User: The target is human ENPP4.

Target sequence: LPPKLLLVSFDGFRADYLKNYEFPHLQNFIKEGVLVEHVKNVFITKTFPNHYSIVTGLYEESHGIVANSMYDAVTKKHFSDSNDKDPFWWNEAVPIWVTNQLQENRSSAAAMWPGTDVPIHDTISSYFMNYNSSVSFEERLNNITMWLNNSNPPVTFATLYWEEPDASGHKYGPEDKENMSRVLKKIDDLIGDLVQRLKMLGLWENLNVIITSDHGMTQCSQDRLINLDSCIDHSYYTLIDLSPVAAILPKINRTEVYNKLKNCSPHMNVYLKEDIPNRFYYQHNDRIQPIILVADEGWTIVLNESSQKLGDHGYDNSLPSMHPFLAAHGPAFHKGYKHSTINIVDIYPMMCHILGLKPHPNNGTFGHTKCLLVDQWCI

Starting nanobody, numbered sequentially along the chain: EVQLVESGGGVVQPGRSLRLSCAASGFTFDDYAMHWVRQAPGKGLEWIGNIYESGDKFYNPSLKSLVTISRDDSTNTLYLQMNSLRAEDTAIYYCARGETVWLRSGEYQTKFDYWGKGTLVTVSS

Modelled complex:
């Protein structure tokens, strides 16, 4: 029988939530599987880029989804949450569900993972859901389990995406213990439902399951705003993305725009594209704009308007608050093993190994994850 | 049936203060964010601010120094305190119940699913 893998993301699940809140169901999952306590994600630490990095093993500059909002000056195309379906944006890489589906006698299924409702290299999962945030976790789970159990050719790779705790993290902030405790308990109940359903359908013993996330969350405040309108006239630039990493397309001389911005706030770094720190691996793509602004943790870049976000992400990927976790269970994984840190790009070559797929060129290192796997010698 | 009924409008002199009320019924008031929106004669809708069920408040920056929003969950009542009123504050003031939808992008959109009929405030000497 071909190996099967379910990849689950709970958006915005900060790694230290595991230590600071109660997760009886997730802790049982971990106890019988593996935990990676910190996953170092890619810069910028945003949803679309990091979900694509998981499934391609590539830095954002290499896979082309460089932010949640993008502009391509040559084609005049815009990318946003409501305008994400043009394959143009996604075709700079090959995600694992495409590679999997092109194998003989295999198919892929998807419930809401970013990009899975787009034909990429003229290939879309045989079973997928068009994105709709109103669809319940139960319905997403029903579809995924139905496809895993009843498809021909068999579904060997499936993805499942859920919007929490990201949405609540934005609304309340990660420091709101009362509200975040309630939200995280609901998520733990969903994990319990997931495991129960897989057991009841006879899938649990032979299915590999990864539960992970794209990024964490940090506390924001109305007292920590950077107002761009106080520093520079709108007429001098086109704003492609705002906070916490602003993407600035100059309408006048780039150096003049840079000079107006560089002293705007002590809580914001201003980079010419060629000066972006090499450790970000965030320079070599035309979709990265000529000037970016990177706010300090917990600071919000605004125009002359309020921000209702009490939590945010997108900051420097060295910040522990930006890091998610990874837990996994199944026949490929050890039981009761805990690992401290991997890079988010390392998940892709590990998944390819589990599925018996040849990985495309990528930035992941298989050796970083081999100690999680039973078929690998870990010294 | 969800109902939102504004009161407290009327004619007021410039420089004075006015407090508007919004009585809510037909839903669990404590579970919802509540908003004030106004419409000046011949103008579009202008969002004034909101107060979440948590008590967190957010204001239109252009109005922040002039207004205070509060709520009393025991009486299911939303309030708007307006100070130092000016002629340009003449408008119909609406109470609205809003649902904030948080997007994958981290952006948010507010949908106002129920509105009051509004109360007219006229600021004139």
């Amino acid at each position: 029988l071909p190996p099967k893998l379910l990849l689950v993301s709970f958006d915005g699940f900060r790694a230290d939530y595991l230590k600071n809140y109660e997760f009886p169901h997730l802790q049982n999952f971990i106890k019988e599987g593996v935990l990676v306590e910190h996953v170092k994600n890619v810069f910028i630490t945003k949803t679309f880029p990091n979900h694509y990095s998981i499934v391609t093993g590539l830095y954002e500059e290499s896979h082309g989804i460089v932010a949640n909002s993008m502009y391509d000056a040559v084609t005049k195309k815009h990318f946003s949450d409501s305008n994400d379906k043009d394959p143009f944006w996604w075709n700079e890489a090959v995600p694992i569900w495409v590679t999997n589906q092109l194998q003989e006698n295999r198919s892929s299924a998807a419930a809401m993972w970013p990009g899975t409702d787009v034909p990429i290299h003229d290939t879309i999962s045989s079973y997928f859901m068009n994105y709709n945030s109103s669809v319940s976790f139960e319905e997403r789970l029903n579809n995924i389990t139905m496809w895993l159990n009843n498809s021909n050719p068999p579904v060997t790779f499936a993805t499942l995406y859920w919007e929490e705790p990201d949405a609540s993290g934005h609304k309340y902030g990660p420091e709101d213990k009362e509200n975040m405790s309630r939200v995280l308990k609901k998520i733990d109940d969903l994990i319990g439902d997931l495991v129960q359903r897989l057991k009841m359908l006879g899938l649990w013993e032979n299915l590999n399951v990864i539960i992970t996330s794209d990024h964490g969350m940090t506390q924001c405040s109305q007292d920590r705003l950077i107002n761009l309108d106080s520093c520079i006239d709108h007429s001098y630039y086109t704003l492609i993305d705002l906070s916490p990493v602003a993407a600035i397309l100059p309408k006048i001389n780039r150096t003049e725009v840079y000079n107006k911005l560089k002293n705007c706030s002590p809580h914001m770094n201003v980079y010419l594209k060629e000066d972006i720190p090499n450790r970000f691996y965030y320079q070599h793509n035309d979709r990265i704009q000529p000037i970016i602004l990177v706010a300090d943790e917990g600071w919000t870049i605004v125009l002359n308007e309020s921000s209702q976000k009490l939590g945010d992400h997108g900051y420097d990927n060295s910040l522990p608050s930006m890091h998610p976790f990874l837990a996994a269970h199944g026949p490929a994984f050890h039981k009761g093993y805990k690992h401290s840190t991997i890079n988010i790009v390392d998940i892709y070559p590990m998944m390819c190994h589990i599925l018996g797929l040849k990985p495309h060129p990528n930035n992941g290192t298989f050796g970083h994850t081999k100690c999680l796997l039973v078929d690998q010698w870990c010294i | 049936e969800v109902q939102l009924v504004e009161s407290g409008g009327g004619v007021v002199q410039p420089g004075r203060s006015l407090r508007l009320s919004c009585a809510a019924s037909g839903f669990t008031f404590d579970d919802y964010a509540m908003h004030w929106v106004r419409q000046a004669p011949g103008k579009g809708l202008e969002w004034i601010g909101n107060i979440y069920e948590s008590g967190d408040k957010f204001y239109n920056p252009s109005l922040k120094s002039l207004v205070t929003i509060s709520r009393d969950d025991s009486t299911n009542t939303l309030y708007l305190q307006m100070n130092s009123l000016r002629a340009e504050d003449t408008a119909i003031y609406y109470c609205a119940r809003g649902e904030t939808v948080w997007l994958r992008s981290g952006e948010y959109q507010t949908k106002f699913d129920y509105w009051g009929k509004g109360t007219l405030v006229t600021v004139s000497s």

All structures and binding changes here are computational predictions rather than measurements. What does Trp102Tyr + Arg104Val in the binder's CDR3 do?

Reply: This variant is predicted to bind far more weakly, so the starting nanobody remains the working design. Trp102 lay against the target's Ala167, His170, Lys171 and Lys309, while Arg104 formed salt bridges with the target's Asp81 and Asp84 and rested against Phe48 and Tyr131. The variant cannot be placed reliably, so its contacts are unknown. A smaller ring and a lost positive charge could both hurt, but their effects are not separated.

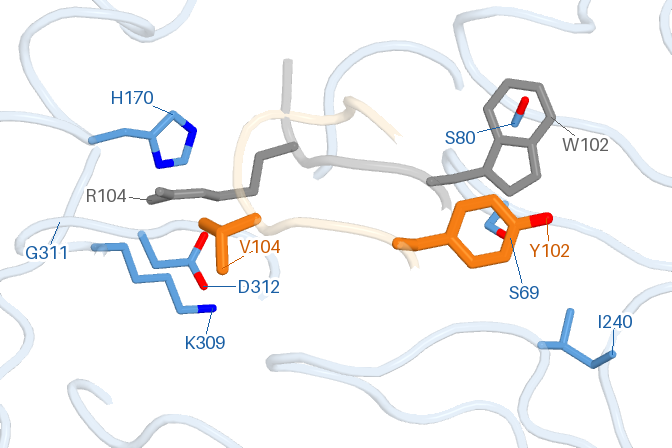
Trp102Tyr + Arg104Val, with the old binder overlaid on the new pose, shows old side chains in gray, new ones in orange and target residues, including Ser80, His170 and Lys309, in blue. In every panel, a dashed line is a polar contact in that particular model; some don't hold up in repeat predictions, and the text doesn't count them.

User: What about Asp56Ser + Thr100His?

Reply: The pair is predicted to destabilize the complex and is dropped. In CDR2, Asp56 sat against the target's Leu310, which the shorter serine only grazes. His100 in CDR3 brushes the target's Gln308, where the binder's Trp47 gains a contact and its Tyr108 loses a hydrogen bond to the backbone. The bulkier histidine may disturb that neighborhood.

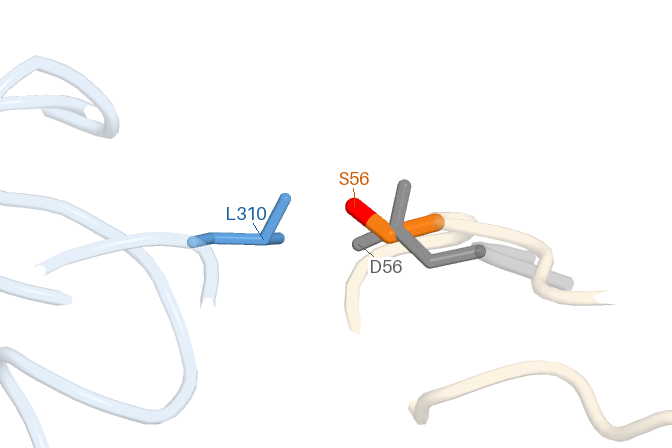
Asp56Ser is shown beside the target's Leu310.

User: And Asp56Ser + Lys111Gly?

Reply: By the model, this design is much less likely to bind, and it is discarded. Ser56 again loosens the contact with the target's Leu310, and the binder's Tyr52 no longer lies against the target's Lys171. Position 111 has no lasting target contact either way, so glycine might act indirectly by making CDR3 more flexible.

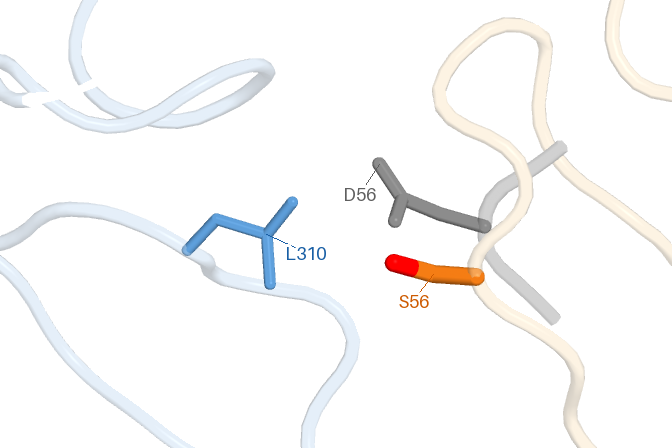
Asp56Ser appears with the target's Leu310.

User: How does Asn50Ser + Lys57Gly fare?

Reply: It is predicted to bind more weakly, leaving the working design unchanged. Asn50 in CDR2 hydrogen-bonded to the target's Gln308, and serine seems too short to do so. Gly57 skims the target's Gln222, where lysine had no stable contact. The binder's Trp47 and Tyr52 gain some packing, but its Phe58 and Pro61 lose contact with the target's Ser307 and Ser306, respectively. Either mutation could be responsible.

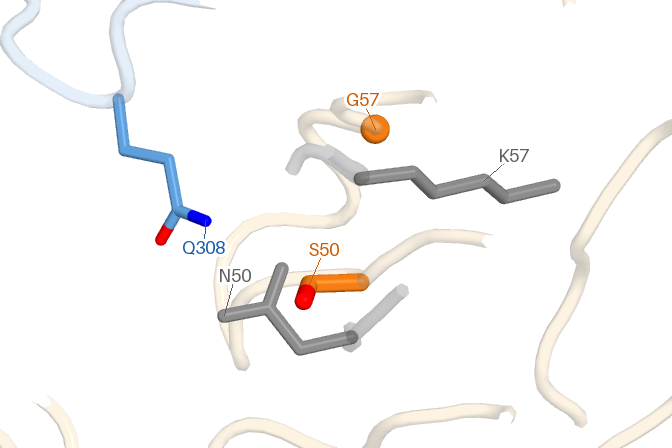
Asn50Ser + Lys57Gly is shown with the target's Gln308.

User: What happens with Asp56Ser + Lys57Arg?

Reply: This pair is predicted to bind more tightly and becomes the working design. The contacts do not explain why: Ser56 only grazes the target's Leu310, and neither lysine nor arginine at 57 holds on to the target. Asp56Ser also appeared in two losing rounds, so its partner mutation seems to matter.

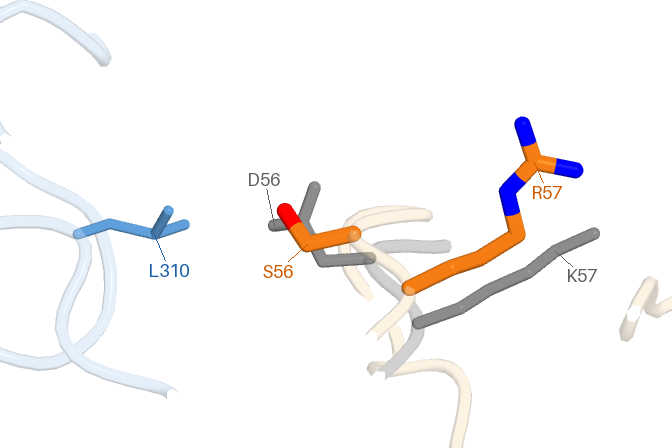
Asp56Ser + Lys57Arg is drawn with the target's Leu310.

User: What does Arg57His do?

Reply: It is predicted to destabilize the complex slightly, so Arg57 stays. His57 makes a backbone hydrogen bond to the target's Gln222 that arginine lacked. That does not account for the decline, and it shows that an added bond need not improve a design.

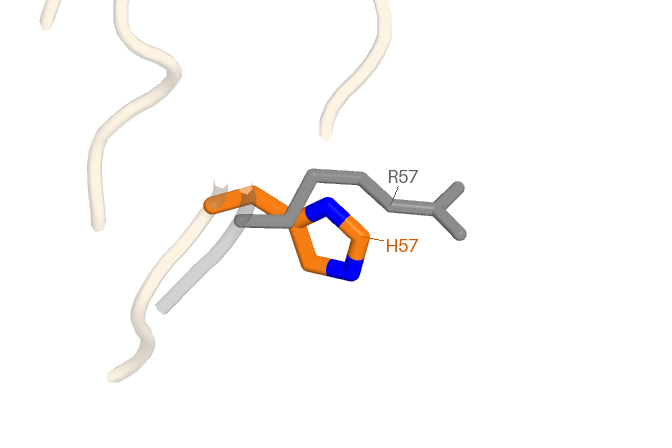
Arg57His is shown with no target residue close enough to draw.

User: How about Arg57Lys + Leu103Lys + Ser105Thr?

Reply: The model makes this combination less likely to bind, and it is not kept. Lys57 stays clear of the target, and Lys103, like leucine, only brushes the target's Asp81 and Asp166. Thr105 in CDR3 gains contact with the target's Phe48 but loses serine's backbone hydrogen bond to Asp81. The binder's Arg104 also loses its hydrogen bonds to Asp81. Threonine's extra methyl may shift the loop, outweighing new CDR2 contacts with the target's Tyr172, though no mutation is isolated here.

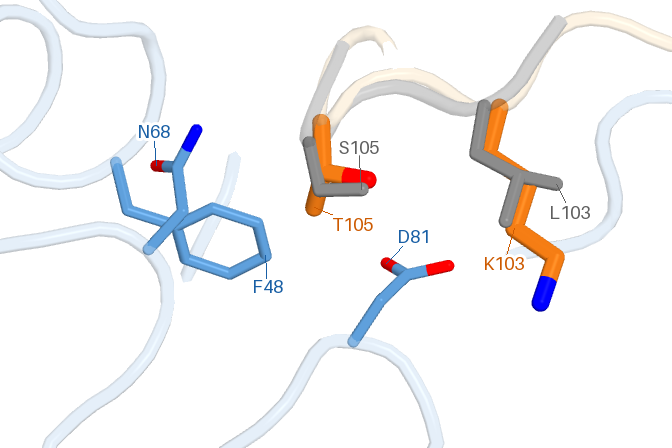
Leu103Lys + Ser105Thr is shown with the target's Phe48, Asn68 and Asp81.

User: And Thr110Ile?

Reply: This mutation is predicted to stabilize the complex slightly and joins the working design. Thr110 in CDR3 had no persistent target contact, whereas isoleucine settles against the target's Gln308, as the binder's Trp102 now does too. The binder's Pro61 loses contact with the target's Ser306. The larger nonpolar side chain probably helps enclose the glutamine, complementing the hydrogen bonds already holding it.

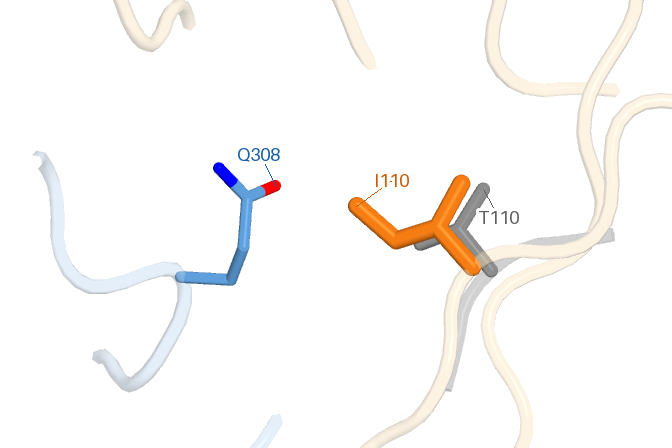
Thr110Ile appears beside the target's Gln308.

User: What comes of Ala33Thr + Arg57Lys + Lys111Glu?

Reply: Predicted binding is about the same, and the working design stands. Thr33 in CDR1 newly grazes the target's Lys171, Lys57 makes a backbone hydrogen bond to the target's Gln222, and position 111 remains out of contact. Contacts around the target's Gln308 rearrange, and the binder's Glu107 loses its salt bridge to the target's Lys309. The gains and losses may cancel.

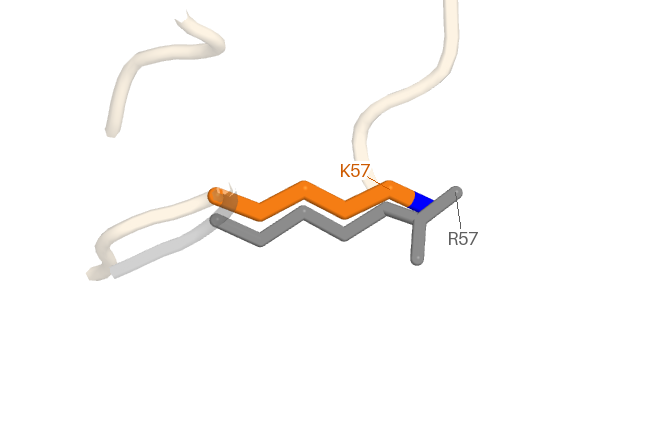
Arg57Lys is shown without target residues, as none is near enough to draw.

User: What does Ala33Thr do alone?

Reply: It is predicted to bind slightly more weakly, so alanine stays. Threonine adds only a glancing contact with the target's Lys171. At the target's Gln308, the binder's Trp47 gains contact, Trp102 loses it, and Tyr52 moves its hydrogen bond to the backbone, an arrangement that may be a little less favorable. The previous round's other mutations apparently offset this small cost.

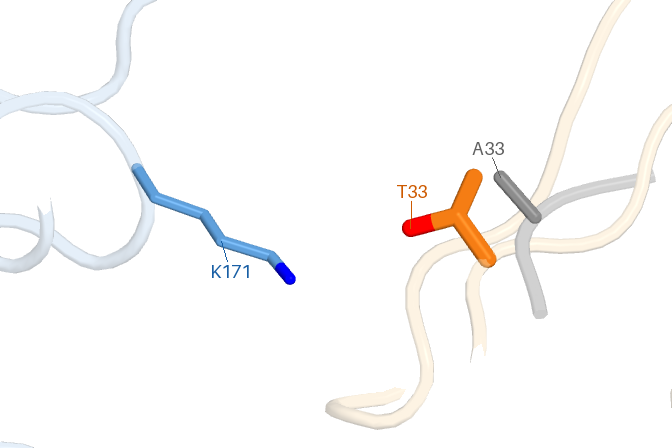
Ala33Thr is drawn beside the target's Lys171.

User: What about Arg57Lys + Leu103Lys + Ile110Thr?

Reply: Together they are predicted to destabilize the complex, and none is carried forward. The new lysines leave their own contacts unchanged, but restoring Thr110 removes packing against the target's Gln308, which the binder's Trp102 also loses. The binder's Arg104 gives up a hydrogen bond to the target's Asp81, and its Glu107 the salt bridge to Lys309. Losing isoleucine probably contributes, and Leu103Lys is suspect after appearing in two losing combinations.

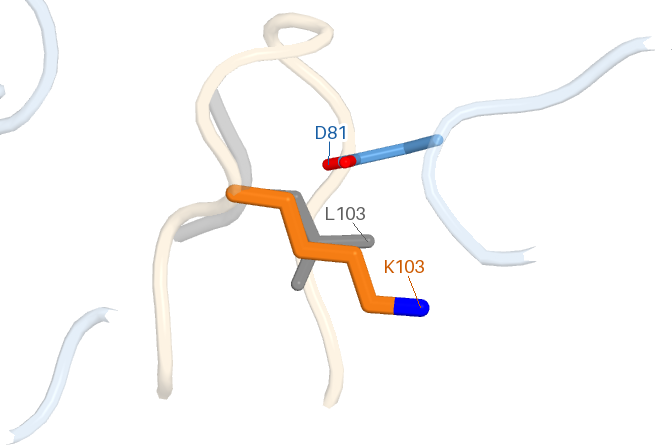
Leu103Lys is shown with the target's Asp81.

User: How does Ala33Thr + Ser54Thr + Lys111Glu do?

Reply: By the model, it is about as likely to bind as the working design, which is retained. Ser54 in CDR2 only skimmed the target's Tyr172 and Asn179, while threonine rests against Tyr172, plausibly through its added methyl. Thr33 brushes the target's Lys171, and Glu111 has no lasting contact. The binder's Trp102 and Ile110 both lose their packing against the target's Gln308, perhaps cancelling any gain.

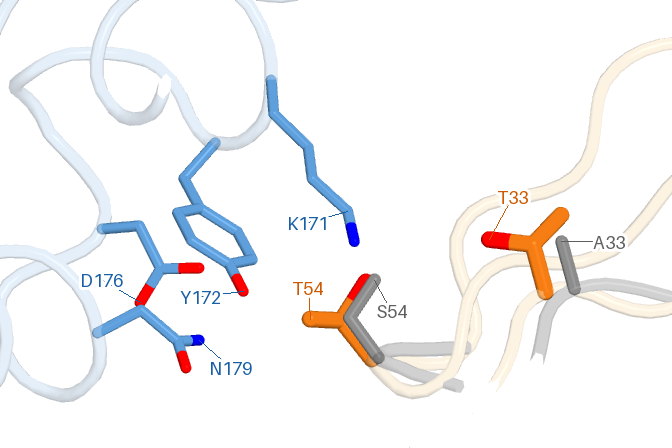
Ala33Thr + Ser54Thr appears with the target's Lys171, Tyr172, Asp176 and Asn179.

User: And Glu107Arg?

Reply: The complex is predicted to be about equally stable, so the mutation is not adopted. This charge reversal in CDR3 trades a salt bridge with the target's Lys309 for one with its Asp81. The binder's Leu103 moves against Asp81, while Arg104 loses its hydrogen bonds and packing there. With oppositely charged target residues in reach, position 107 seems to tolerate either charge.

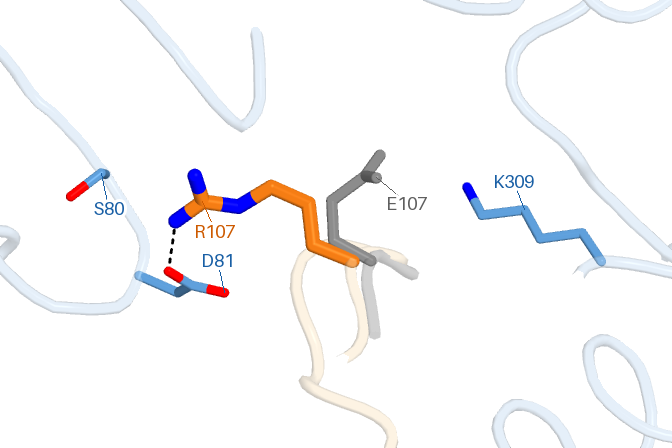
Glu107Arg is shown with the target's Ser80, Asp81 and Lys309.

User: What happens with Ser54Thr + Arg57Lys + Glu107Arg?

Reply: This combination is predicted to bind more tightly and becomes the working design. Thr54 again rests against the target's Tyr172, and Lys57 has no stable contact. Arg107 gives up the salt bridge to the target's Lys309 and only grazes Asp81, where the binder's Arg104 again loses contacts. Gaining Tyr172 while keeping the packing around Gln308 may explain the improvement, but no single mutation can take the credit.

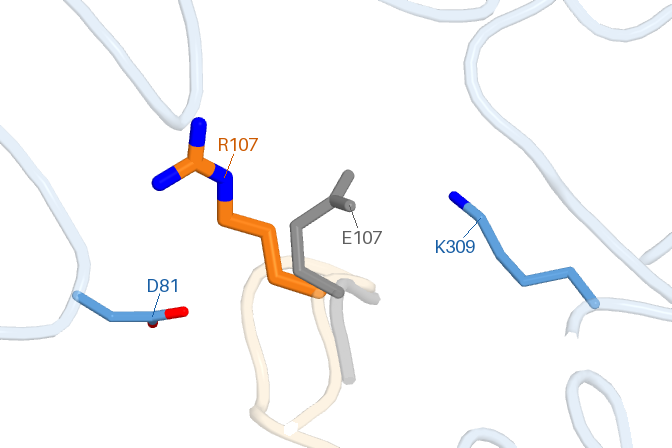
Glu107Arg is drawn with the target's Asp81 and Lys309.

User: Which design is best overall, and what does this target want from a binder?

Reply: The best carries Ser54Thr + Asp56Ser + Glu107Arg + Thr110Ile, with position 57 back to lysine. It is predicted to bind far more tightly than the start, with moderate confidence in its modelled interface.

Final sequence: EVQLVESGGGVVQPGRSLRLSCAASGFTFDDYAMHWVRQAPGKGLEWIGNIYETGSKFYNPSLKSLVTISRDDSTNTLYLQMNSLRAEDTAIYYCARGETVWLRSGRYQIKFDYWGKGTLVTVSS

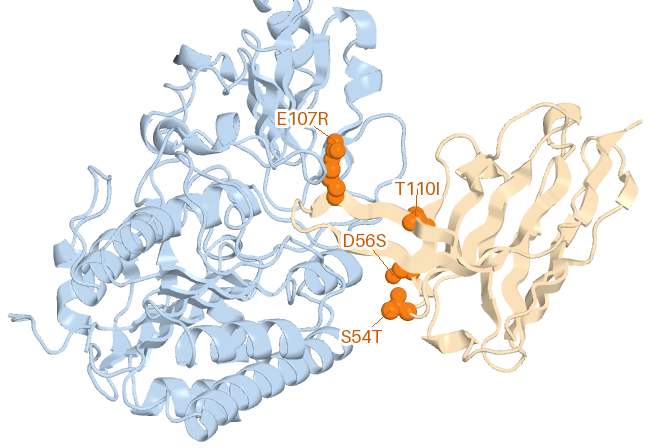
The whole final complex shows the target in pale blue, the binder in pale orange and the side chains that differ from the start as orange spheres.

The predictions favor a binder that surrounds the target's Gln308 with hydrogen bonds from Asn50, Tyr52 and Tyr108 and with aromatic or nonpolar packing from Phe58, Trp102 and Ile110. At the target's Lys171 and Tyr172, the favored design offers an acidic Glu53 and a small, branched Thr54. In CDR3, it keeps the large ring of Trp102, the positive Arg104 paired with the target's Asp84, and a small, polar Ser105 against the target's Asn68 and Asp81. Binder position 107 accepts either charge, and 57 accommodates lysine or arginine.

The predictions weigh most heavily against Trp102Tyr + Arg104Val and the pair containing Lys111Gly, and mildly against Ala33Thr or Arg57His alone. Ser50, Gly57, His100, Lys103 and Thr105 in the binder also look worth avoiding, although that evidence comes only from combined mutations.